# Shaping an antibody against a Marinitoga DUF370 protein

A histidine sits on a strand of the DUF370 domain-containing protein from Marinitoga, offering a ring that can both pack against side chains and form hydrogen bonds. The site around it mixes hydrophobic and charged residues, and the binder was an antibody Fv.

Target sequence: MAIINVTKNSFIIAERIHSIIPEKFSHFKRLKKEHRNTTSLVDLTYGKSVKSILFTDSGHMFLLAIPVNKIFEKIRRVNEQ

Starting Fv: VH: EVQLVESGAEVKKPGSSVKVSCKASGGTSIIYILSWVRQAPGQGLEWMGRIALRSKGTRYAQKFQGRVTITADESTSTAYMELSSLRSEDTAVYYCARHEFSEEEAFKEYWGQGTTVTVSS VL: QSALTQPASVSGSLGQSVTISCTGTSSDIGGYGLVSWYQQHPGKAPNLMIYDTFRPSGVSNRFSGSKSGNTASLTISGLQAEDEADYYCSSFSINQFQVFGGGTKLTVL

The two are predicted to dock like this:
């Protein structure tokens, strides 16, 4: 089971990732409003600017301070050993 | 642009197995989720399972657990779905769907044309 | 019966708006679920229209998604003849991964 780190101390299971988008495609004020009473939205920016949103097939959305290209680099390395 | 081409229609007897293929062309992404979804005549969509390409991780709907196997061959850009112990209620159109990760476009998802599988005696 | 409940049919007149509902549980929609919407014309494969509240590239801004509690909604404004199709909601949840609603036939009058 491959994992990728999205912060110093936070990891995501690579096979659970369904979609990743840059923040420029998000209306994330609306996103926060739509999800204000759910546990599906997880903010992992620790106060930094949101750069990407990662969606999992567990029904979660993760706000990340890592740009999409860096996340793709991490995913690509999963099977390059 | 990715195109998904599925194998041809099949007529099967009850108790046999079917293996449907889904070949991708035109894509440059090596990271995607490939799902199988079926639709019986006059009925809705039914998710069967998926394979995550990089990890080869599979997940199956509970209804099909033990009867369905999803595999992928990266060298031929082809995924497969095999359904065993066929019954008449397995008569359906079987779609493959590929959700690609993209740095440039949100939510790229491609669907095959569908494979008709008919189970009759 | 599917885990996500949709009306069997809805109708609307050209140029009007219509809303299609999708109701599930807190694990499917209200608490954890991400809801997608698919359009399917007769004889064709489904097409992803809405992923949660996001619209894929190339999808008209006449289509929008929302959710409140255990109900997700697809709203189609400025109805056009080509909008006549079957529409399916789908959710991602930890226990079932992906499930589809039963589908809604939209008729444009």
């Amino acid at each position: 089971m491959a994992i990728i780190n999205v912060t110093k101390n936070s990891f995501i299971i690579a096979e659970r990732i369904h979609s990743i988008i840059p923040e420029k495609f998000s209306h994330f004020k609306r996103l926060k409003k739509e999800h204000r009473n759910t546990t599906s939205l997880v903010d992992l920016t620790y106060g930094k600017s949101v750069k990407s949103i990662l969606f999992t097939d567990s029904g979660h959305m993760f706000l990340l301070a890592i740009p999409v290209n860096k996340i793709f680099e991490k995913i690509r390395r999963v099977n390059e050993q | 642009e990715v195109q998904l081409v599925e194998s041809g229609a099949e007529v099967k007897k009850p108790g046999s197995s079917v293996k449907v293929s889904c070949k991708a062309s035109g894509g440059t992404s090596i990271i995607y989720i490939l799902s199988w979804v079926r639709q019986a005549p006059g009925q809705g969509l039914e998710w069967m399972g998926r394979i995550a390409l990089r990890s080869k991780g599979t997940r199956y709907a509970q209804k099909f657990q033990g009867r369905v196997t999803i595999t992928a061959d990266e060298s031929t850009s082809t995924a497969y779905m095999e359904l065993s112990s066929l019954r008449s209620e397995d008569t359906a159109v079987y779609y493959c769907a590929r959700h690609e990760f993209s740095e440039e476009e949100a939510f790229k998802e491609y669907w095959g044309q569908g494979t008709t599988v008919t189970v009759s005696s | 019966q599917s885990a996500l409940t949709q009306p069997a049919s809805v109708s609307g007149s050209l140029g009007q708006s219509v809303t299609i509902s999708c109701t599930g549980t807190s694990s499917d929609i209200g608490g954890y679920g991400l809801v997608s919407w698919y359009q399917q014309h007769p004889g064709k494969a489904p097409n992803l229209m809405i992923y949660d509240t996001f619209r894929p590239s190339g999808v008209s801004n006449r289509f929008s998604g929302s959710k409140s509690g255990n109900t997700a909604s697809l709203t189609i404004s400025g109805l056009q003849a080509e909008d006549e199709a079957d529409y399916y909601c789908s959710s991602f949840s930890i226990n079932q991964f992906q499930v589809f609603g039963g589908g809604t036939k939209l008729t444009v009058l």

All structures and binding outcomes here were computed, and none has been tested by experiment. HC and LC mark the antibody's heavy and light chains, each numbered sequentially rather than by an antibody scheme.

## Step 1. HC Gly57→Tyr and Phe107→Ser

With HC Gly57→Tyr and Phe107→Ser, predicted binding weakened relative to the starting design. Gly57 in CDR-H2 had grazed target Glu15, while Phe107 in CDR-H3 had no stable target contact. The variant could not be placed reliably. Losing a flexible glycine or a supporting aromatic ring may have disturbed the loops, and the starting design remained the running best.

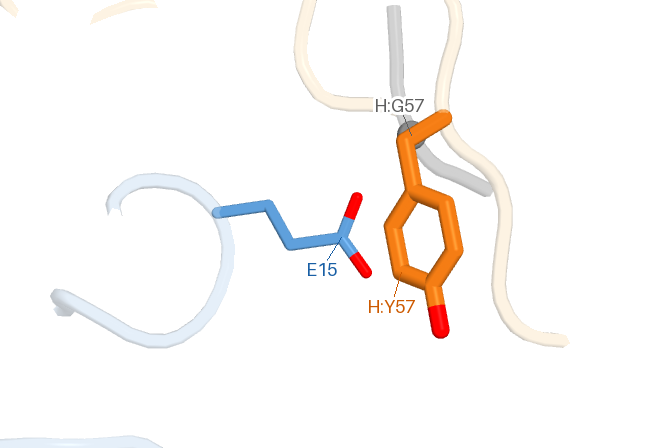
HC Gly57→Tyr is overlaid on the earlier pose, with the old residue gray, the new one orange and target Glu15 blue. In every panel, a dashed line is a polar contact in that particular model; only those that persist from model to model count as bonds in the text.

## Step 2. HC His99→Arg and Phe101→Leu, LC Phe92→Leu

When HC His99→Arg, HC Phe101→Leu and LC Phe92→Leu were introduced, the predicted verdict was impairment. All three original residues had rested against target His18. HC His99 had also hydrogen-bonded to target Ser19, HC Phe101 had met target Ser19 and Phe72, and LC Phe92 had met target Asp57. No dependable pose emerged to show which substitution mattered, and the set was dropped.

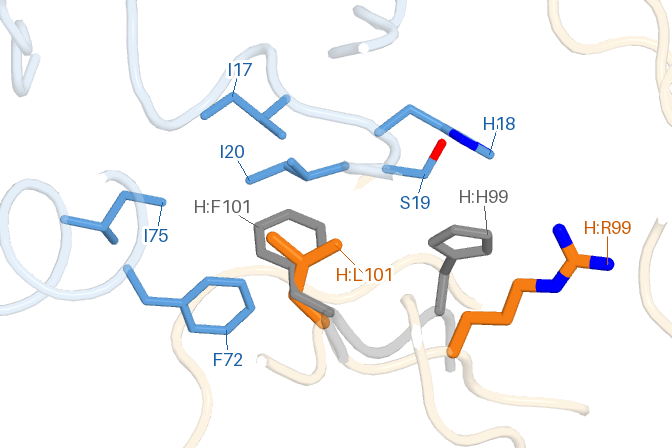
HC Phe101→Leu and His99→Arg are shown with target His18, Ser19 and Phe72.

## Step 3. HC Glu105→Tyr

Of the running best and the HC Glu105→Tyr variant, the better predicted binder was the running best. This CDR-H3 glutamate had only brushed target Phe25. A tyrosine could in principle stack on that ring, but the variant's placement was uncertain, and the contacts did not explain the loss.

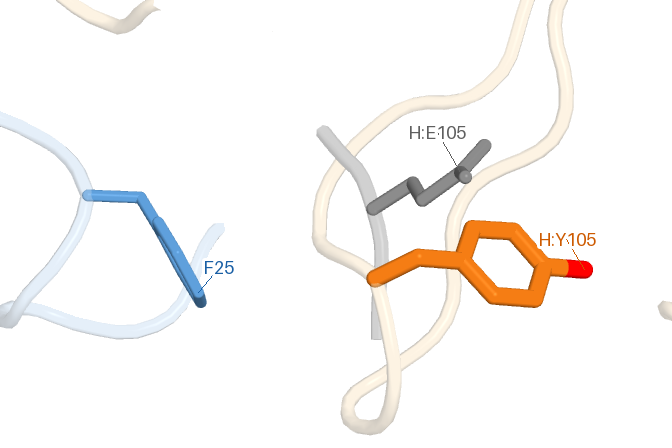
HC Glu105→Tyr is shown beside target Phe25.

## Step 4. HC Phe101→Leu, LC Gly31→Arg and Phe92→Leu

The variant with HC Phe101→Leu, LC Gly31→Arg and LC Phe92→Leu was expected to bind more tightly, and it became the running best. The pose shifted. HC Leu101 kept target Phe72 but exchanged target His18 and Ser19 for Ile17, a good hydrophobic match. LC Leu92 in CDR-L3 still met target His18 and Asp57, while LC Arg31 in CDR-L1 only skimmed target Thr38.

Elsewhere, HC Glu103 gained a salt bridge to target Arg76 and HC Ser55 a hydrogen bond to target Glu15, while HC Ala106 left target Phe25. Both leucines had also appeared in step 2, which casts suspicion on HC Arg99 there, although LC Arg31 also differed between the variants.

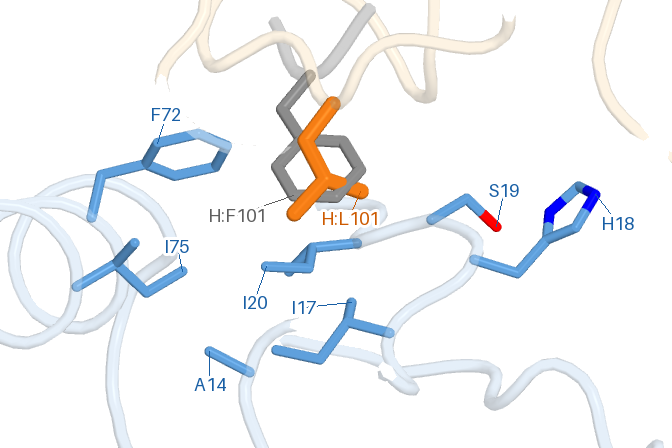
HC Phe101→Leu is shown among target Ile17, His18, Ser19 and Phe72.

## Step 5. HC Ile30→Met, Ile31→Met and Ala106→Thr

With HC Ile30→Met, Ile31→Met and Ala106→Thr, modelled binding weakened sharply. In CDR-H1, Ile30 had lain against target Ile75, Arg76 and Asn79, and HC Ile31 had made glancing contacts nearby. HC Ala106 had sat against target Ile21. Flexible methionines may have fitted the helix poorly, or threonine may have crowded its neighbor, but there was no reliable pose to decide. None was kept.

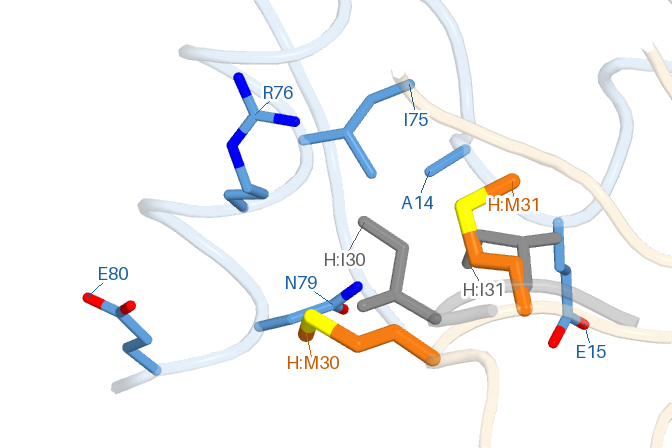
HC Ile30→Met and Ile31→Met are overlaid on the earlier pose near target Ile75, Arg76 and Asn79.

## Step 6. LC Pro56→Arg and Phe97→Trp

When LC Pro56→Arg and Phe97→Trp were introduced, the computed verdict was improvement, and both were carried forward. Position 56 in CDR-L2 made no lasting target contact in either form. Phe97 in CDR-L3 had made none either, but the larger tryptophan ring reached target His18 and Asp57.

LC Asp52 also gained a salt bridge to target Arg30, and the HC Ser29 backbone a hydrogen bond to target Asn79. The tryptophan's reach offers a plausible explanation, though neither substitution was tried alone.

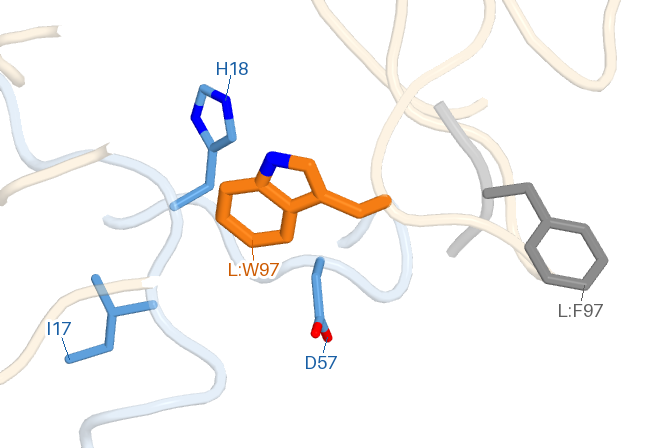
LC Phe97→Trp is shown with target Ile17, His18 and Asp57, with the old binder overlaid on the new pose.

## Step 7. HC Arg54→Tyr

Between the running best and the HC Arg54→Tyr variant, the prediction favored the running best. This CDR-H2 arginine had hydrogen-bonded through its backbone to target Glu15 and through its side chain to the backbone of target Val78. Tyrosine instead packed against target Ala2, Val78 and Asn79, and neighboring CDR-H1 contacts rearranged. Arginine is well suited to backbone carbonyls near a helix end, and ring packing apparently did not compensate here.

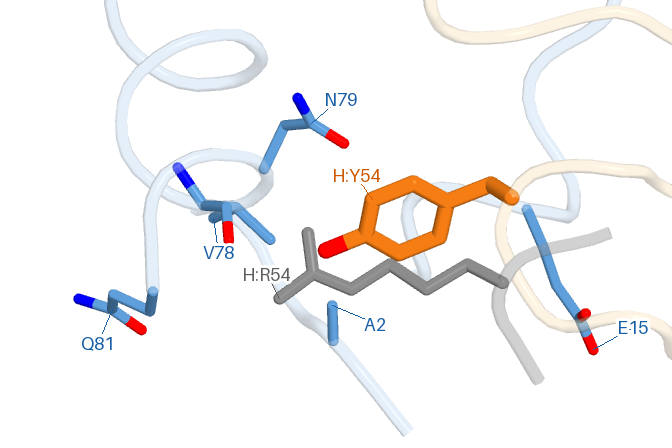
HC Arg54→Tyr is shown with target Ala2, Glu15, Val78 and Asn79.

## Step 8. LC Tyr51→Trp and Thr53→Arg

The variant with LC Tyr51→Trp and Thr53→Arg was expected to bind about as tightly as the running best, which stayed in place. Framework Tyr51 had packed against target His18 and Ser19 and hydrogen-bonded to the latter, whereas tryptophan met target Ile21, Phe25 and Phe55.

In CDR-L2, the lightly engaged threonine gave way to an arginine that formed a salt bridge with target Glu34 but lay near the similarly charged target Arg30. Some HC contacts also disappeared, so gains and losses seem to have cancelled.

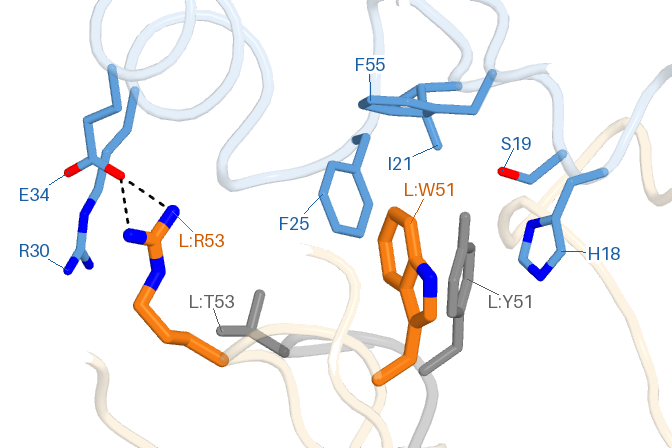
LC Tyr51→Trp and Thr53→Arg are shown with target Ser19, Phe25, Arg30, Glu34 and Phe55.

## Step 9. LC Leu34→Ile

With LC Leu34→Ile, predicted binding weakened, so leucine stayed. Both isomers in CDR-L1 packed against target Phe55. The LC Arg31 backbone gained a hydrogen bond to target His35, while HC Ser29 lost its bond to target Asn79. Branching nearer the backbone may have fitted less well, but the contacts gave no clear answer.

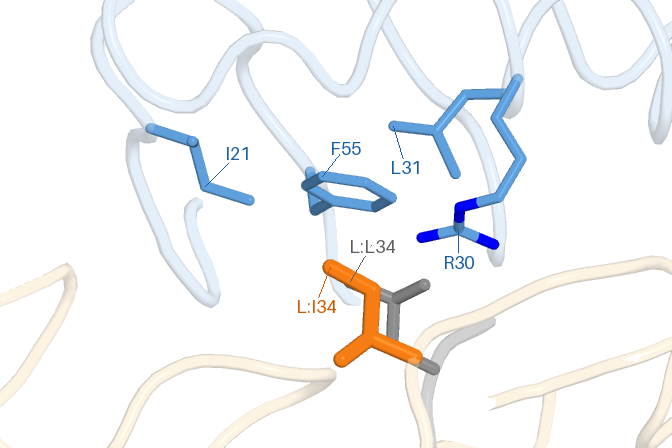
LC Leu34→Ile is shown among target Ile21, Arg30, Leu31 and Phe55.

## Step 10. HC Leu53→Gln, LC Arg31→Glu and Tyr32→Asp

When HC Leu53→Gln, LC Arg31→Glu and LC Tyr32→Asp were introduced, the predicted verdict was severe impairment. The old contacts had been faint: HC Leu53 with target Glu15, LC Arg31 with target His35, Thr39 and Ser40, and LC Tyr32 with target Gly59. The variant had no trustworthy pose and was discarded. Adjacent acids in CDR-L1, or lost hydrophobic support in either loop, may have been responsible.

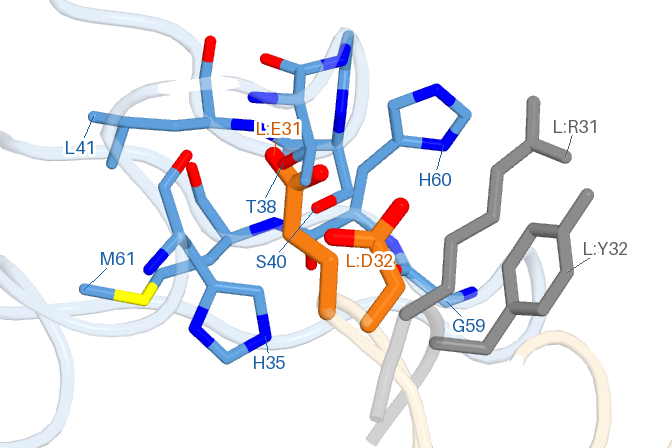
LC Arg31→Glu and Tyr32→Asp are overlaid on the earlier pose near target His35, Thr39, Ser40 and Gly59.

## Step 11. HC Gly57→Asp

Of the running best and the HC Gly57→Asp variant, the better predicted binder was the variant, which was carried forward. Neither residue held a stable contact with the target. The LC Gly33 backbone gained a hydrogen bond to target Arg30, and HC Ser29 lost its bond to target Asn79. Direct contacts did not explain the benefit, which may have come from loop shape or longer-range electrostatics.

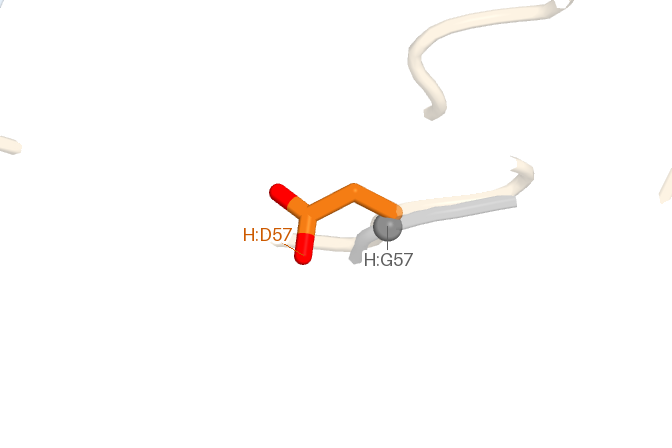
HC Gly57→Asp is shown with no target residue close enough to draw.

## Step 12. HC Ile33→Pro, Leu53→Ile and Arg54→Tyr

The variant with HC Ile33→Pro, Leu53→Ile and Arg54→Tyr was expected to bind about as well as the running best, and it was not adopted. HC positions 33 and 53 only grazed target Glu15, before and after. Tyr54 lost target Val78 but kept the backbone bond to target Glu15, packed against target Met1 and Ala2, and hydrogen-bonded to target Gln81. That polar contact, or the accompanying substitutions, may have offset the cost seen in step 7.

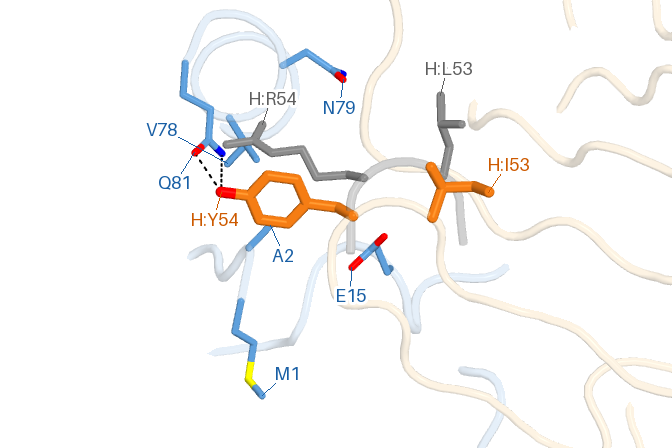
HC Arg54→Tyr and Leu53→Ile are shown with target Met1, Ala2, Glu15, Val78 and Gln81.

## Step 13. HC Ile33→Tyr

With HC Ile33→Tyr, computed binding weakened, and isoleucine was retained. Where this CDR-H1 residue had scarcely reached target Glu15, tyrosine packed against it and hydrogen-bonded to the backbones of target Glu15 and Ile17. However, HC Ala52 and Arg54 lost their hold on that glutamate, and LC Leu92 left target Asp57. The larger ring seems to have won its contacts at other residues' expense.

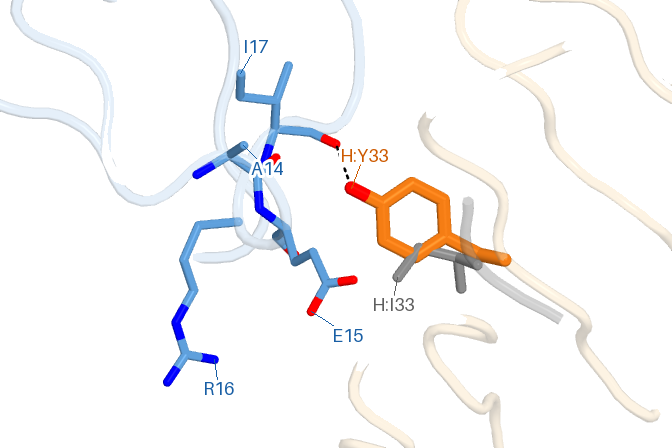
HC Ile33→Tyr is shown beside target Ala14, Glu15, Arg16 and Ile17.

## Step 14. HC Ile31→Leu and Arg54→Lys, LC Phe54→Asn

When HC Ile31→Leu, HC Arg54→Lys and LC Phe54→Asn were introduced, the predicted verdict was little change, and the running best stood. HC Leu31 stayed against target Asn79 but lost the hydrogen bond to it, and traded target Ala14 and Val78 for Glu15. HC Lys54 preserved the bonds to target Glu15 and Val78 and reached the backbone of target Gln81.

LC Asn54 in CDR-L2 gave up target Phe25 for a hydrogen bond to target Ser26 and packing against target His27. Together, these exchanges appeared roughly even.

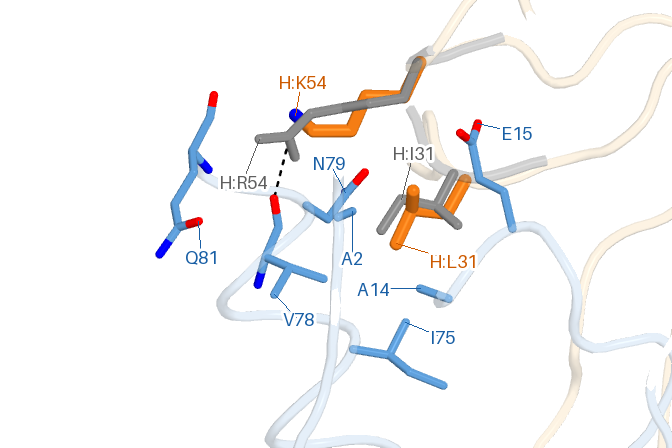
HC Ile31→Leu and Arg54→Lys are shown with target Glu15, Val78, Asn79 and Gln81.

## Step 15. HC Leu101→Phe and Ser102→Leu

Between the running best and the variant with HC Leu101→Phe and Ser102→Leu, the running best was by far the better predicted binder. The restored phenylalanine lay on target Ser19 and Ile20, whereas leucine had met target Ile17 and Phe72. HC Leu102, like the serine before it, made only marginal contact. The pose shifted, and CDR-H2 lost contacts with target Glu15 and Val78. Added bulk in CDR-H3 probably displaced the antibody, though the effects of the two substitutions could not be separated.

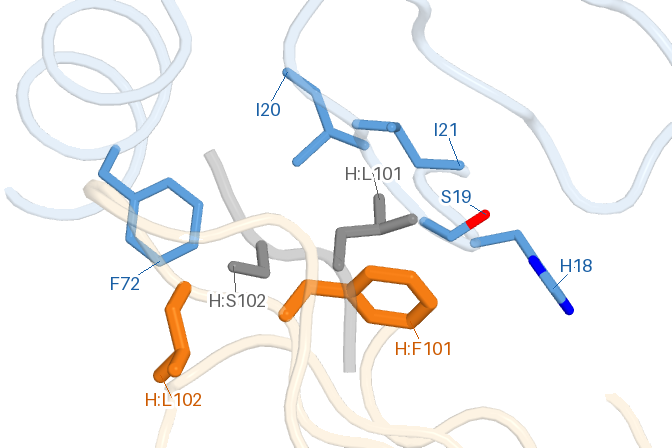
HC Leu101→Phe and Ser102→Leu are shown with target Ser19, Ile20 and Phe72, with the old binder overlaid on the new pose.

## Step 16. HC Arg54→Tyr

The HC Arg54→Tyr variant, now carrying HC Asp57, was expected to bind more weakly than the running best, so arginine stayed. Tyrosine packed against target Met1, Ala2 and Glu15 but lacked arginine's hydrogen bonds to target Glu15 and Val78. HC Ser55 also lost its bonds to that glutamate. As in step 7, packing seemed a poor replacement for this polar network.

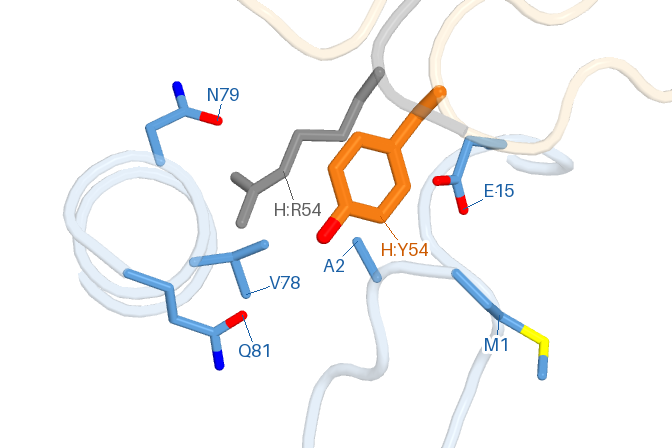
HC Arg54→Tyr is shown with target Met1, Ala2, Glu15 and Val78.

## What this target wants from a binder

The best design overall came from step 11 and was predicted to bind far better than the start, with a confidently modelled interface. It carried HC Gly57→Asp and Phe101→Leu, together with LC Gly31→Arg, Pro56→Arg, Phe92→Leu and Phe97→Trp.

Final Fv: VH: EVQLVESGAEVKKPGSSVKVSCKASGGTSIIYILSWVRQAPGQGLEWMGRIALRSKDTRYAQKFQGRVTITADESTSTAYMELSSLRSEDTAVYYCARHELSEEEAFKEYWGQGTTVTVSS VL: QSALTQPASVSGSLGQSVTISCTGTSSDIGRYGLVSWYQQHPGKAPNLMIYDTFRRSGVSNRFSGSKSGNTASLTISGLQAEDEADYYCSSLSINQWQVFGGGTKLTVL

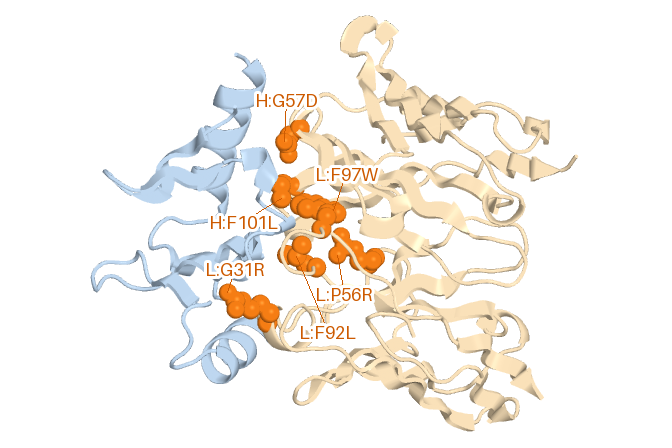
The final complex shows the target in pale blue and the binder in pale orange, with side chains that differ from the start as orange spheres.

The predictions favored surrounding target His18 with rings and hydrophobic side chains: HC His99 and Phe107, and LC Tyr51, Leu92 and Trp97. Leucines suited the nearby hydrophobic patches, with HC Leu101 on target Ile17 and Phe72, and LC Leu34 on target Leu31 and Phe55.

Polar contacts completed the favored interface. HC Ser55 held target Glu15, HC Ile30 and Ile31 bonded through their backbones to target Asn79, and HC position 54 suited a long, positive hydrogen-bond donor reaching target Val78. Salt bridges joined HC Arg50 and Arg59 to target Asp57, HC Glu103 to target Arg76, LC Asp52 to target Arg30, and LC Lys67 to target Glu34. Aspartate was preferred to glycine at HC position 57 despite making no direct contact.

The predictions disfavored tyrosine as a lone substitution at HC positions 33, 54 and 105, and isoleucine at LC position 34. The largest predicted losses came from combinations that enlarged HC positions 101 and 102, put methionines in CDR-H1 or put acids in CDR-L1. Overall, they favored side chains that filled space around target His18 while leaving the hydrogen bonds to target Glu15 and Val78 intact.